Scientist: The target is a bacterial flavin reductase.

Target sequence: MRLLREAFGQFATGVAVITTVTDDGERAGVTVNSFTSVSLDPPLVLWCLSNRAPSAPLFLRAGRFAVNVLAADQDHLSRRFATPSTDKFAGVELLGAPLPILAGTLASFVCRTERLHDGGDHHIFVGAVERYQRAEGEPLVFHSGATGSSGPR

Starting binder: MDKEYKELLEKLKNAKDVDEFAETYEDLAYYMGLDSQIAGSVARSMVAEGKSVEEARKELAEYFE

Computed backbone of the complex, before any changes:
Amino acid sequence: MRLLREAFGQFATGVAVITTVTDDGERAGVTVNSFTSVSLDPPLVLWCLSNRAPSAPLFLRAGRFAVNVLAADQDHLSRRFATPSTDKFAGVELLGAPLPILAGTLASFVCRTERLHDGGDHHIFVGAVERYQRAEGEPLVFHSGATGSSGPR
Amino acid sequence: MDKEYKELLEKLKNAKDVDEFAETYEDLAYYMGLDSQIAGSVARSMVAEGKSVEEARKELAEYFE
């Protein structure tokens, strides 16, 4: 298991925080490096959530999510949403409600959950993009078990 | 609390350096349903911020008690 995880980590990725809210107002957020684009027409993305994740029932029930693509200076958000906490959103600047959208990101995608697939020990979430925004900046990059910046162009 | 979880916590407690700490936390994160690839970066960032391995271990362990 560890050697496979290390091999996976050789593929450099961005870092995203996936956020959601249920109809009764419960919020969840999770840091992933599994986000990717799928299709331009229709506009589809995907990401993966561990079946054991404490937030899995909320993501499954909510039927919607936002993808928040982190900037190089947002490693603190990566850590916040990658660790257990009773209030991950405390002190976090948001652009909207009720669905949390993180401020200062390189991009955000507001999605409806289009389809779920089994992915072994994960669920694969396919999302239909309903709205998006983009900003300038350098990405937070994950590679070989560490985060950092991509460096100059 | 099962035996595997307790063994991982003990290994985390006895981690000798940042690499062993981060690798052990990755295994614990996988067991708990956290993102195991990202978990290693979390552990390394805590030490890079100036926390000792012991301080970082104590902070993370509170979530698993």
């Amino acid at each position: 298991m560890r050697l496979l995880r290390e091999a996976f980590g050789q593929f450099a990725t961005g870092v995203a925080v996936i956020t959601t809210v249920t109809d009764d107002g419960e919020r969840a957020g999770v840091t992933v490096n599994s986000f990717t684009s799928v299709s331009l027409d229709p506009p589809l993305v995907l990401w993966c959530l561990s079946n054991r994740a404490p937030s899995a029932p909320l993501f499954l029930r909510a039927g919607r999510f936002a993808v928040n693509v982190l900037a190089a200076d947002q490693d603190h958000l990566s850590r916040r949403f990658a660790t257990p906490s009773t209030d991950k959103f405390a002190g976090v600047e948001l652009l909207g409600a009720p669905l949390p959208i993180l401020a200062g990101t390189l991009a955000s995608f507001v999605c409806r959950t289009e389809r779920l697939h089994d992915g072994g020990d994960h669920h694969i979430f396919v999302g239909a993009v309903e709205r998006y925004q983009r900003a300038e900046g350098e990405p937070l990059v994950f590679h070989s078990g560490a985060t950092g910046s991509s460096g100059p162009r | 609390m099962d035996k595997e979880y307790k063994e991982l916590l003990e290994k985390l407690k006895n981690a000798k350096d940042v690499d062993e700490f981060a690798e052990t936390y990755e295994d614990l994160a996988y067991y708990m349903g956290l993102d195991s690839q990202i978990a290693g970066s979390v552990a390394r960032s805590m030490v890079a911020e100036g926390k000792s391995v012991e301080e970082a271990r104590k902070e993370l362990a509170e979530y698993f008690e």

Colleague: Every structure and outcome here comes from computational prediction, with no binding measured experimentally.

Scientist: The first round is F64Y, in binder helix 4, where F64 only grazes the target's P84. What happens?

Colleague: The change is predicted to be advantageous and is kept. Y64 settles against P84, a ring-on-proline contact that probably outweighs the lost hydrogen bond from binder R44 to the target's G145 backbone.

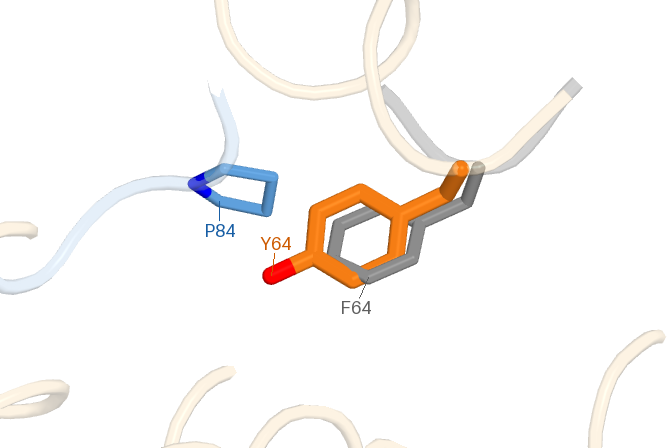
F64Y beside the target's P84, with the old side chain gray, the new one orange and target residues blue. Here and below, any dashes link polar atoms that lie close in one sampled model; a bond that most other predictions lack is treated as absent in the text.

Scientist: Next come E23D and R44L. In helix 2, E23 forms a salt bridge with the target's R2; in helix 3, R44 brushes its G145.

Colleague: The pair is computed to be unfavorable and is dropped. The binder has no reliable placement, so contacts cannot explain why.

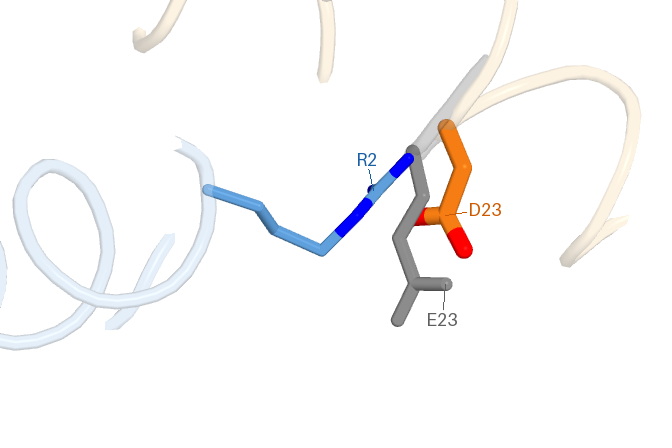
E23D with the target's R2.

Scientist: What about D35N and V42I? Loop residue D35 skims the target's T31, V32 and N33, while V42 in helix 3 rests against its R79.

Colleague: Together they are predicted to be advantageous, and both stay. N35 hydrogen-bonds to N33, I42 still meets R79, and binder I38 gains the target's V15 and A82. A neutral amide and extra hydrophobic bulk may seat this region more snugly.

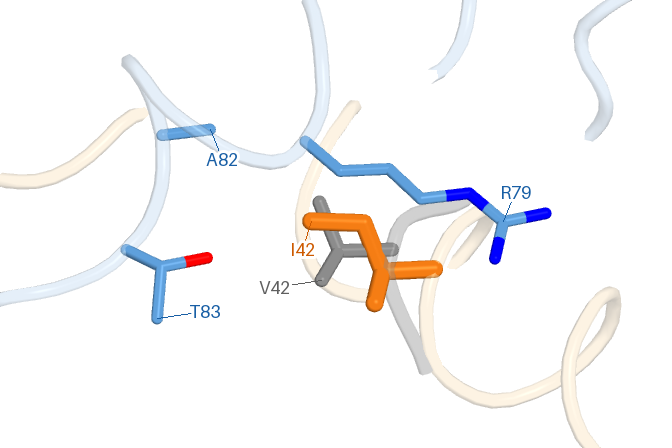
V42I with the target's R79, A82 and T83.

Scientist: Now Y30L and S36G. Y30, in helix 2, lies against the target's M1 and hydrogen-bonds to its D121; S36 hardly reaches its R5.

Colleague: That is predicted to be severely damaging, so neither is kept. L30 meets R5 instead, and G36 has no lasting contact. Leucine cannot supply tyrosine's hydrogen bond, and glycine may also loosen helix 3.

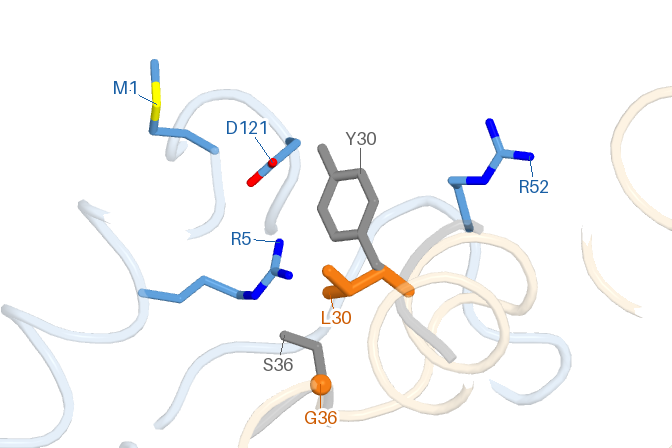
Y30L and S36G with the target's M1, R5, R52 and D121.

Scientist: And L34K with Q37R? Loop residue L34 touches the target's P84, and Q37 in helix 3 leans on its R5 and F142.

Colleague: This round is computed to be unfavorable and is set aside. Those contacts persist, and R37 hydrogen-bonds to R5's backbone, but K34 sits near the target's K88. Adding positive charge beside positive target residues probably costs more than it gains.

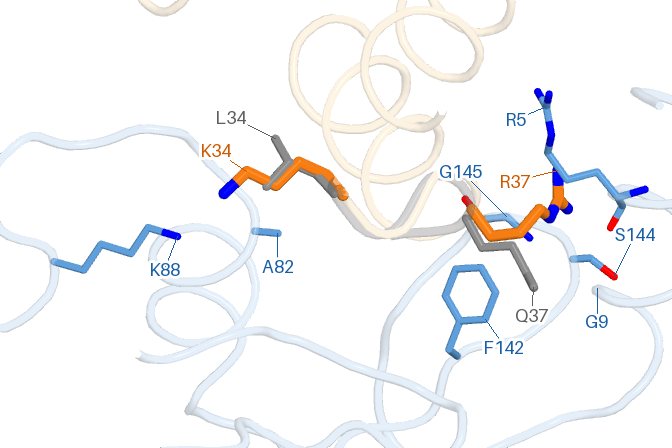
Q37R and L34K with target residues including R5, K88 and F142.

Scientist: Then E49S and Y64S. E49 in helix 3 pairs with the target's R79, and Y64 covers its P84.

Colleague: A strongly damaging result is predicted, and both are discarded. Neither serine holds on to the target. Losing a salt bridge and a ring contact together is the likely cause.

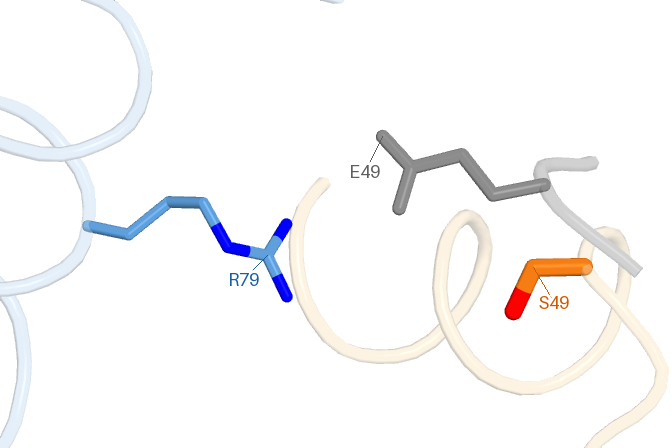
E49S with the target's R79.

Scientist: Q37D, S41A and S45K all fall in helix 3. On the target, Q37 touches R5 and F142, S41 touches F142 and A146, and S45 grazes R79.

Colleague: The trio is computed to be favorable and joins the best design so far. D37 hydrogen-bonds to N33 while staying against F142, A41 fits against A146, and K45 forms a salt bridge with the target's D75. Binder E59 replaces E49 as R79's partner. The new polar pairings plausibly help, though no single change can take the credit.

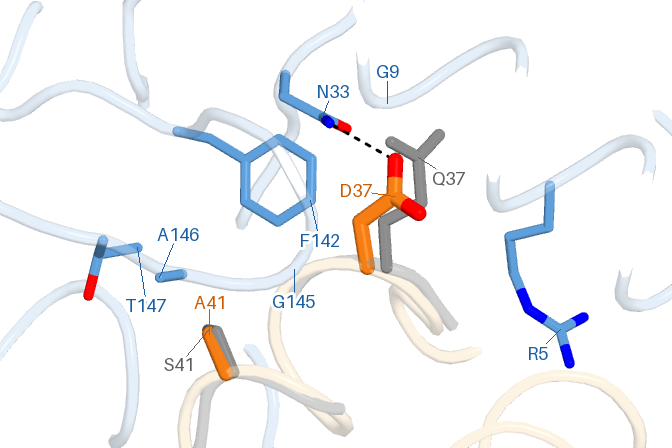
Q37D and S41A with target residues including N33, F142 and A146.

Scientist: How do Y30Q, D37K and I42V fare? Y30 contacts the target's M1 and D121, D37 its N33 and F142, and I42 its R79.

Colleague: They are predicted to be very damaging and are dropped. Q30 hydrogen-bonds to R5 instead of D121, K37 leaves N33 for the positively charged R5, and V42 stays on R79. The lost hydrogen bonds to D121 and N33 probably matter.

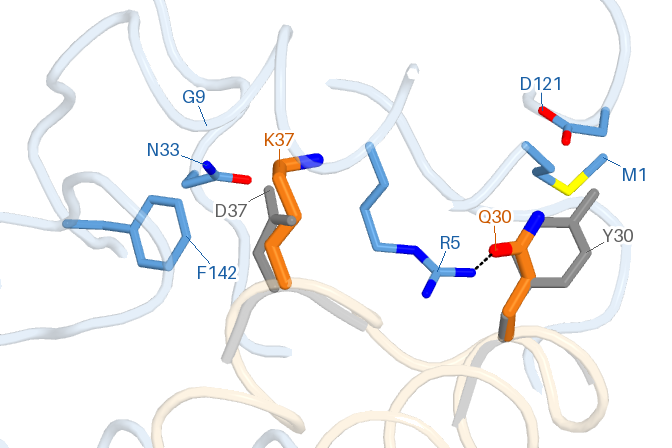
D37K and Y30Q with target residues including R5, N33 and D121.

Scientist: Next are T24S, E26Q and G40L. In helix 2, T24 has no regular partner and E26 forms a salt bridge with the target's R5. G40, in helix 3, just brushes its G145.

Colleague: The set is predicted to be advantageous and carries forward. S24 remains free, and Q26 lies against R5 without the salt bridge. L40 covers G145, while binder R44 hydrogen-bonds to the target backbone at S144 and G145. A better fit along that loop may explain the gain.

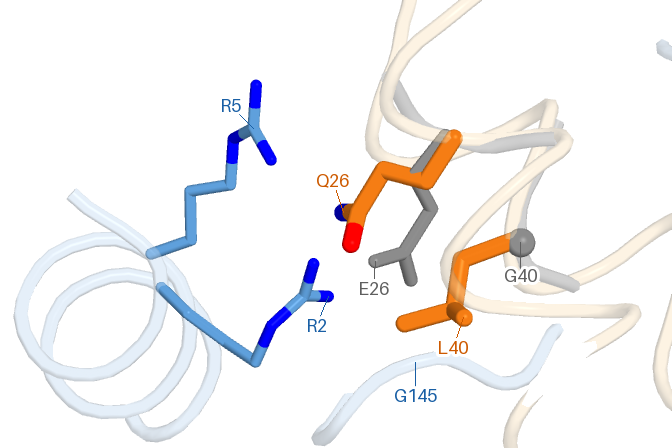
E26Q and G40L with the target's R2, R5 and G145.

Scientist: What of Y30I and D37F? Y30 touches the target's M1 and R5 and bonds to D121; D37 bonds to its N33 beside F142.

Colleague: These are computed to be highly unfavorable and are left out. I30 retains only R5. F37 spreads across the target's R5, F8, G9, N33 and F142, but neither new side chain can hydrogen-bond. Broader contact apparently does not replace those polar links.

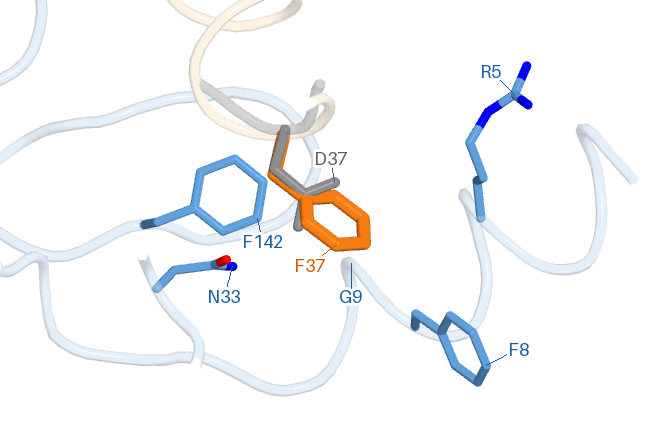
D37F with the target's R5, F8, G9, N33 and F142.

Scientist: Now I42V and E59R. I42 rests on the target's R79, and E59 in helix 4 pairs with its charge.

Colleague: The prediction is that they are damaging, so I42 and E59 stay. V42 still touches R79, but R59 finds no partner. Although binder E49 resumes its salt bridge, the charge reversal near R79 or the smaller valine may weaken the fit.

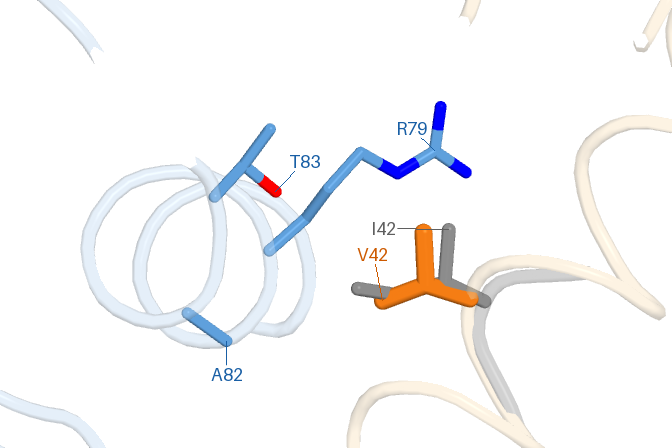
I42V with the target's R79, A82 and T83.

Scientist: And M32Q with D37S? M32 in helix 2 lightly touches the target's R52, A53 and P54, while D37 engages its N33 and F142.

Colleague: The combination is computed to be very unfavorable and is discarded. The binder's position becomes uncertain, leaving no dependable contacts to interpret.

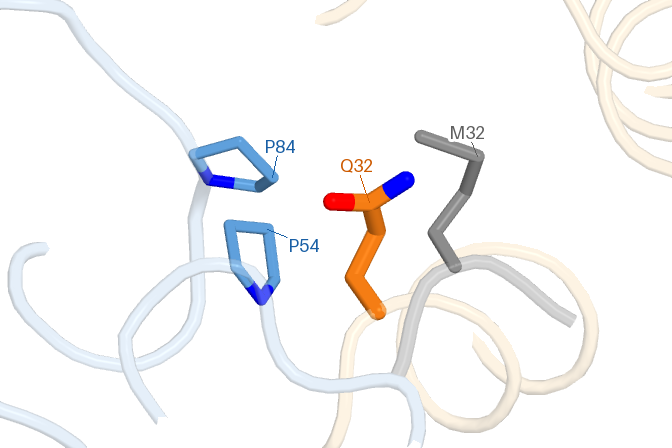
M32Q with the target's P54 and P84.

Scientist: Then D27S and A41P. D27 in helix 2 makes salt bridges with the target's R2 and R5, and A41 sits against its A146.

Colleague: This round is predicted to be heavily damaging and is not kept. S27 loses both arginines, and binder E23 also lets go of R2. P41 touches G145 and A146, but proline may distort helix 3, compounding the lost charge pairing.

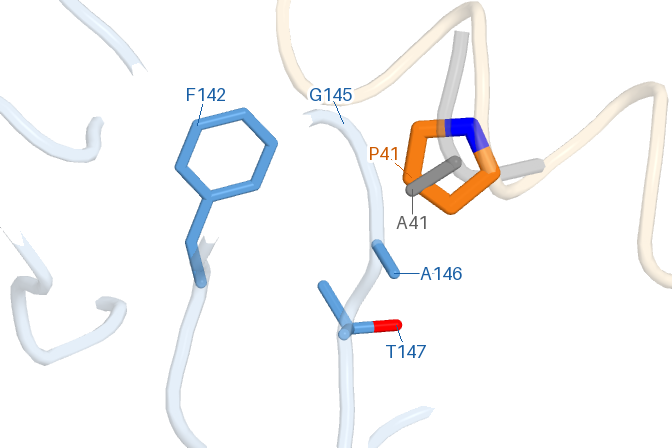
A41P with the target's F142, G145, A146 and T147.

Scientist: What about D27E and Y64H? D27 holds the target's R2 and R5, and Y64 lies on its P84.

Colleague: An unfavorable outcome is computed, so both revert. H64 still meets P84, but E27 makes no stable contact despite keeping the charge. Aspartate's shorter reach may suit these arginines, and histidine's smaller ring could also contribute.

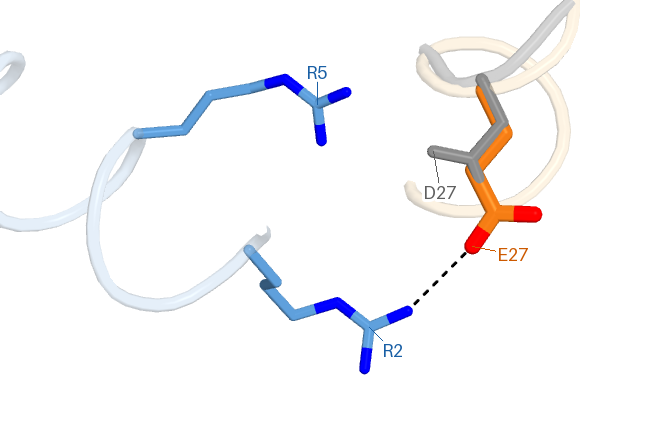
D27E with the target's R2 and R5.

Scientist: Next, Y5Q and E23F. Binder Y5, in helix 1, has no persistent target contact. E23 forms a salt bridge with the target's R2 but sits near its E6.

Colleague: They are predicted to be advantageous, and both are kept. Q5 stays out of the interface, while F23 lies against R2. An aromatic ring suits arginine, and removing repulsion from E6 may help, though an indirect effect of Q5 remains possible.

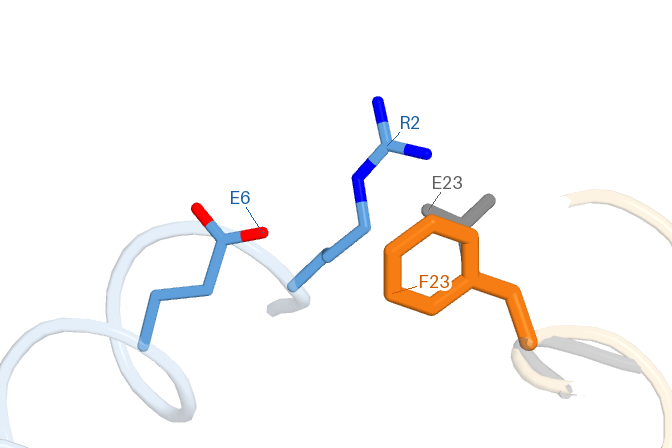
E23F with the target's R2 and E6.

Scientist: And F23V with A41L? F23 contacts the target's R2, and A41 its A146.

Colleague: That pair is computed to be strongly unfavorable and is dropped. V23 still touches R2, without a ring. L41 reaches the target's F142, G145, A146 and T147, but binder L40 loses G145 and R44 loses its bond to S144. Leucine probably crowds its neighbors off that loop.

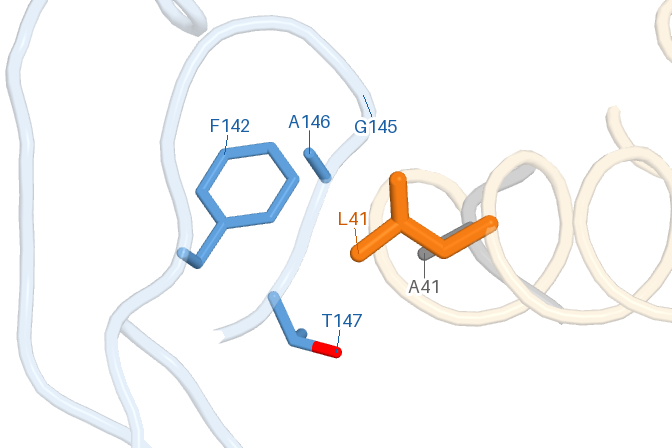
A41L with the target's F142, G145, A146 and T147.

Scientist: Which design comes out best overall?

Colleague: The one completed by Y5Q and E23F. It is predicted to be far more favorable than the start, with a confidently modelled interface.

Final binder: MDKEQKELLEKLKNAKDVDEFAFSYQDLAYYMGLNSDIALAIARKMVAEGKSVEEARKELAEYYE

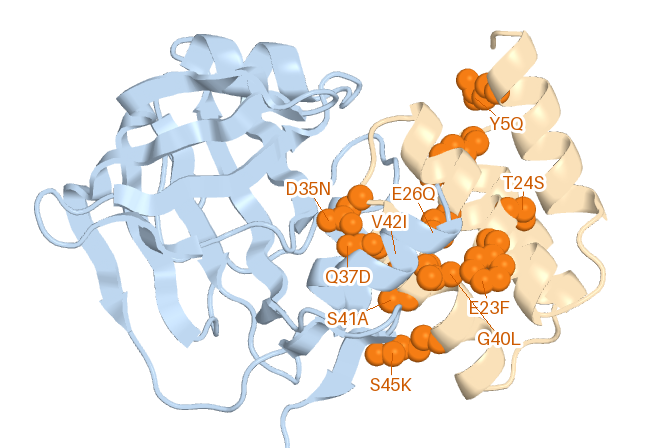
The whole final complex, with the target pale blue, the binder pale orange and side chains that differ from the start as orange spheres.

Scientist: So what does this target want from a binder?

Colleague: In binder helix 2, the predictions favor aromatic F23 against the target's R2, short acidic D27 at R5, and Y30 for its ring against M1 and hydrogen bond to D121. Binder Y31 also engages the target's R52.

In the middle, they favor compact polar N35 and D37 at the target's N33, hydrophobic I38 against its V15, T31 and A82, and L40, small A41 and hydrogen-bonding R44 along its S144 to A146 stretch. Binder K45 complements the target's D75, I42 and acidic E59 meet R79, and L34, Y63 and Y64 gather around P84.

The predictions argue against replacing Y30 or D27, putting positive or bulky residues at 37, placing proline or leucine at 41, shrinking the ring at 64, and adding positive charge near the target's R79 or K88. Most of these preferences are inferred from changes made together, so their individual weights remain uncertain.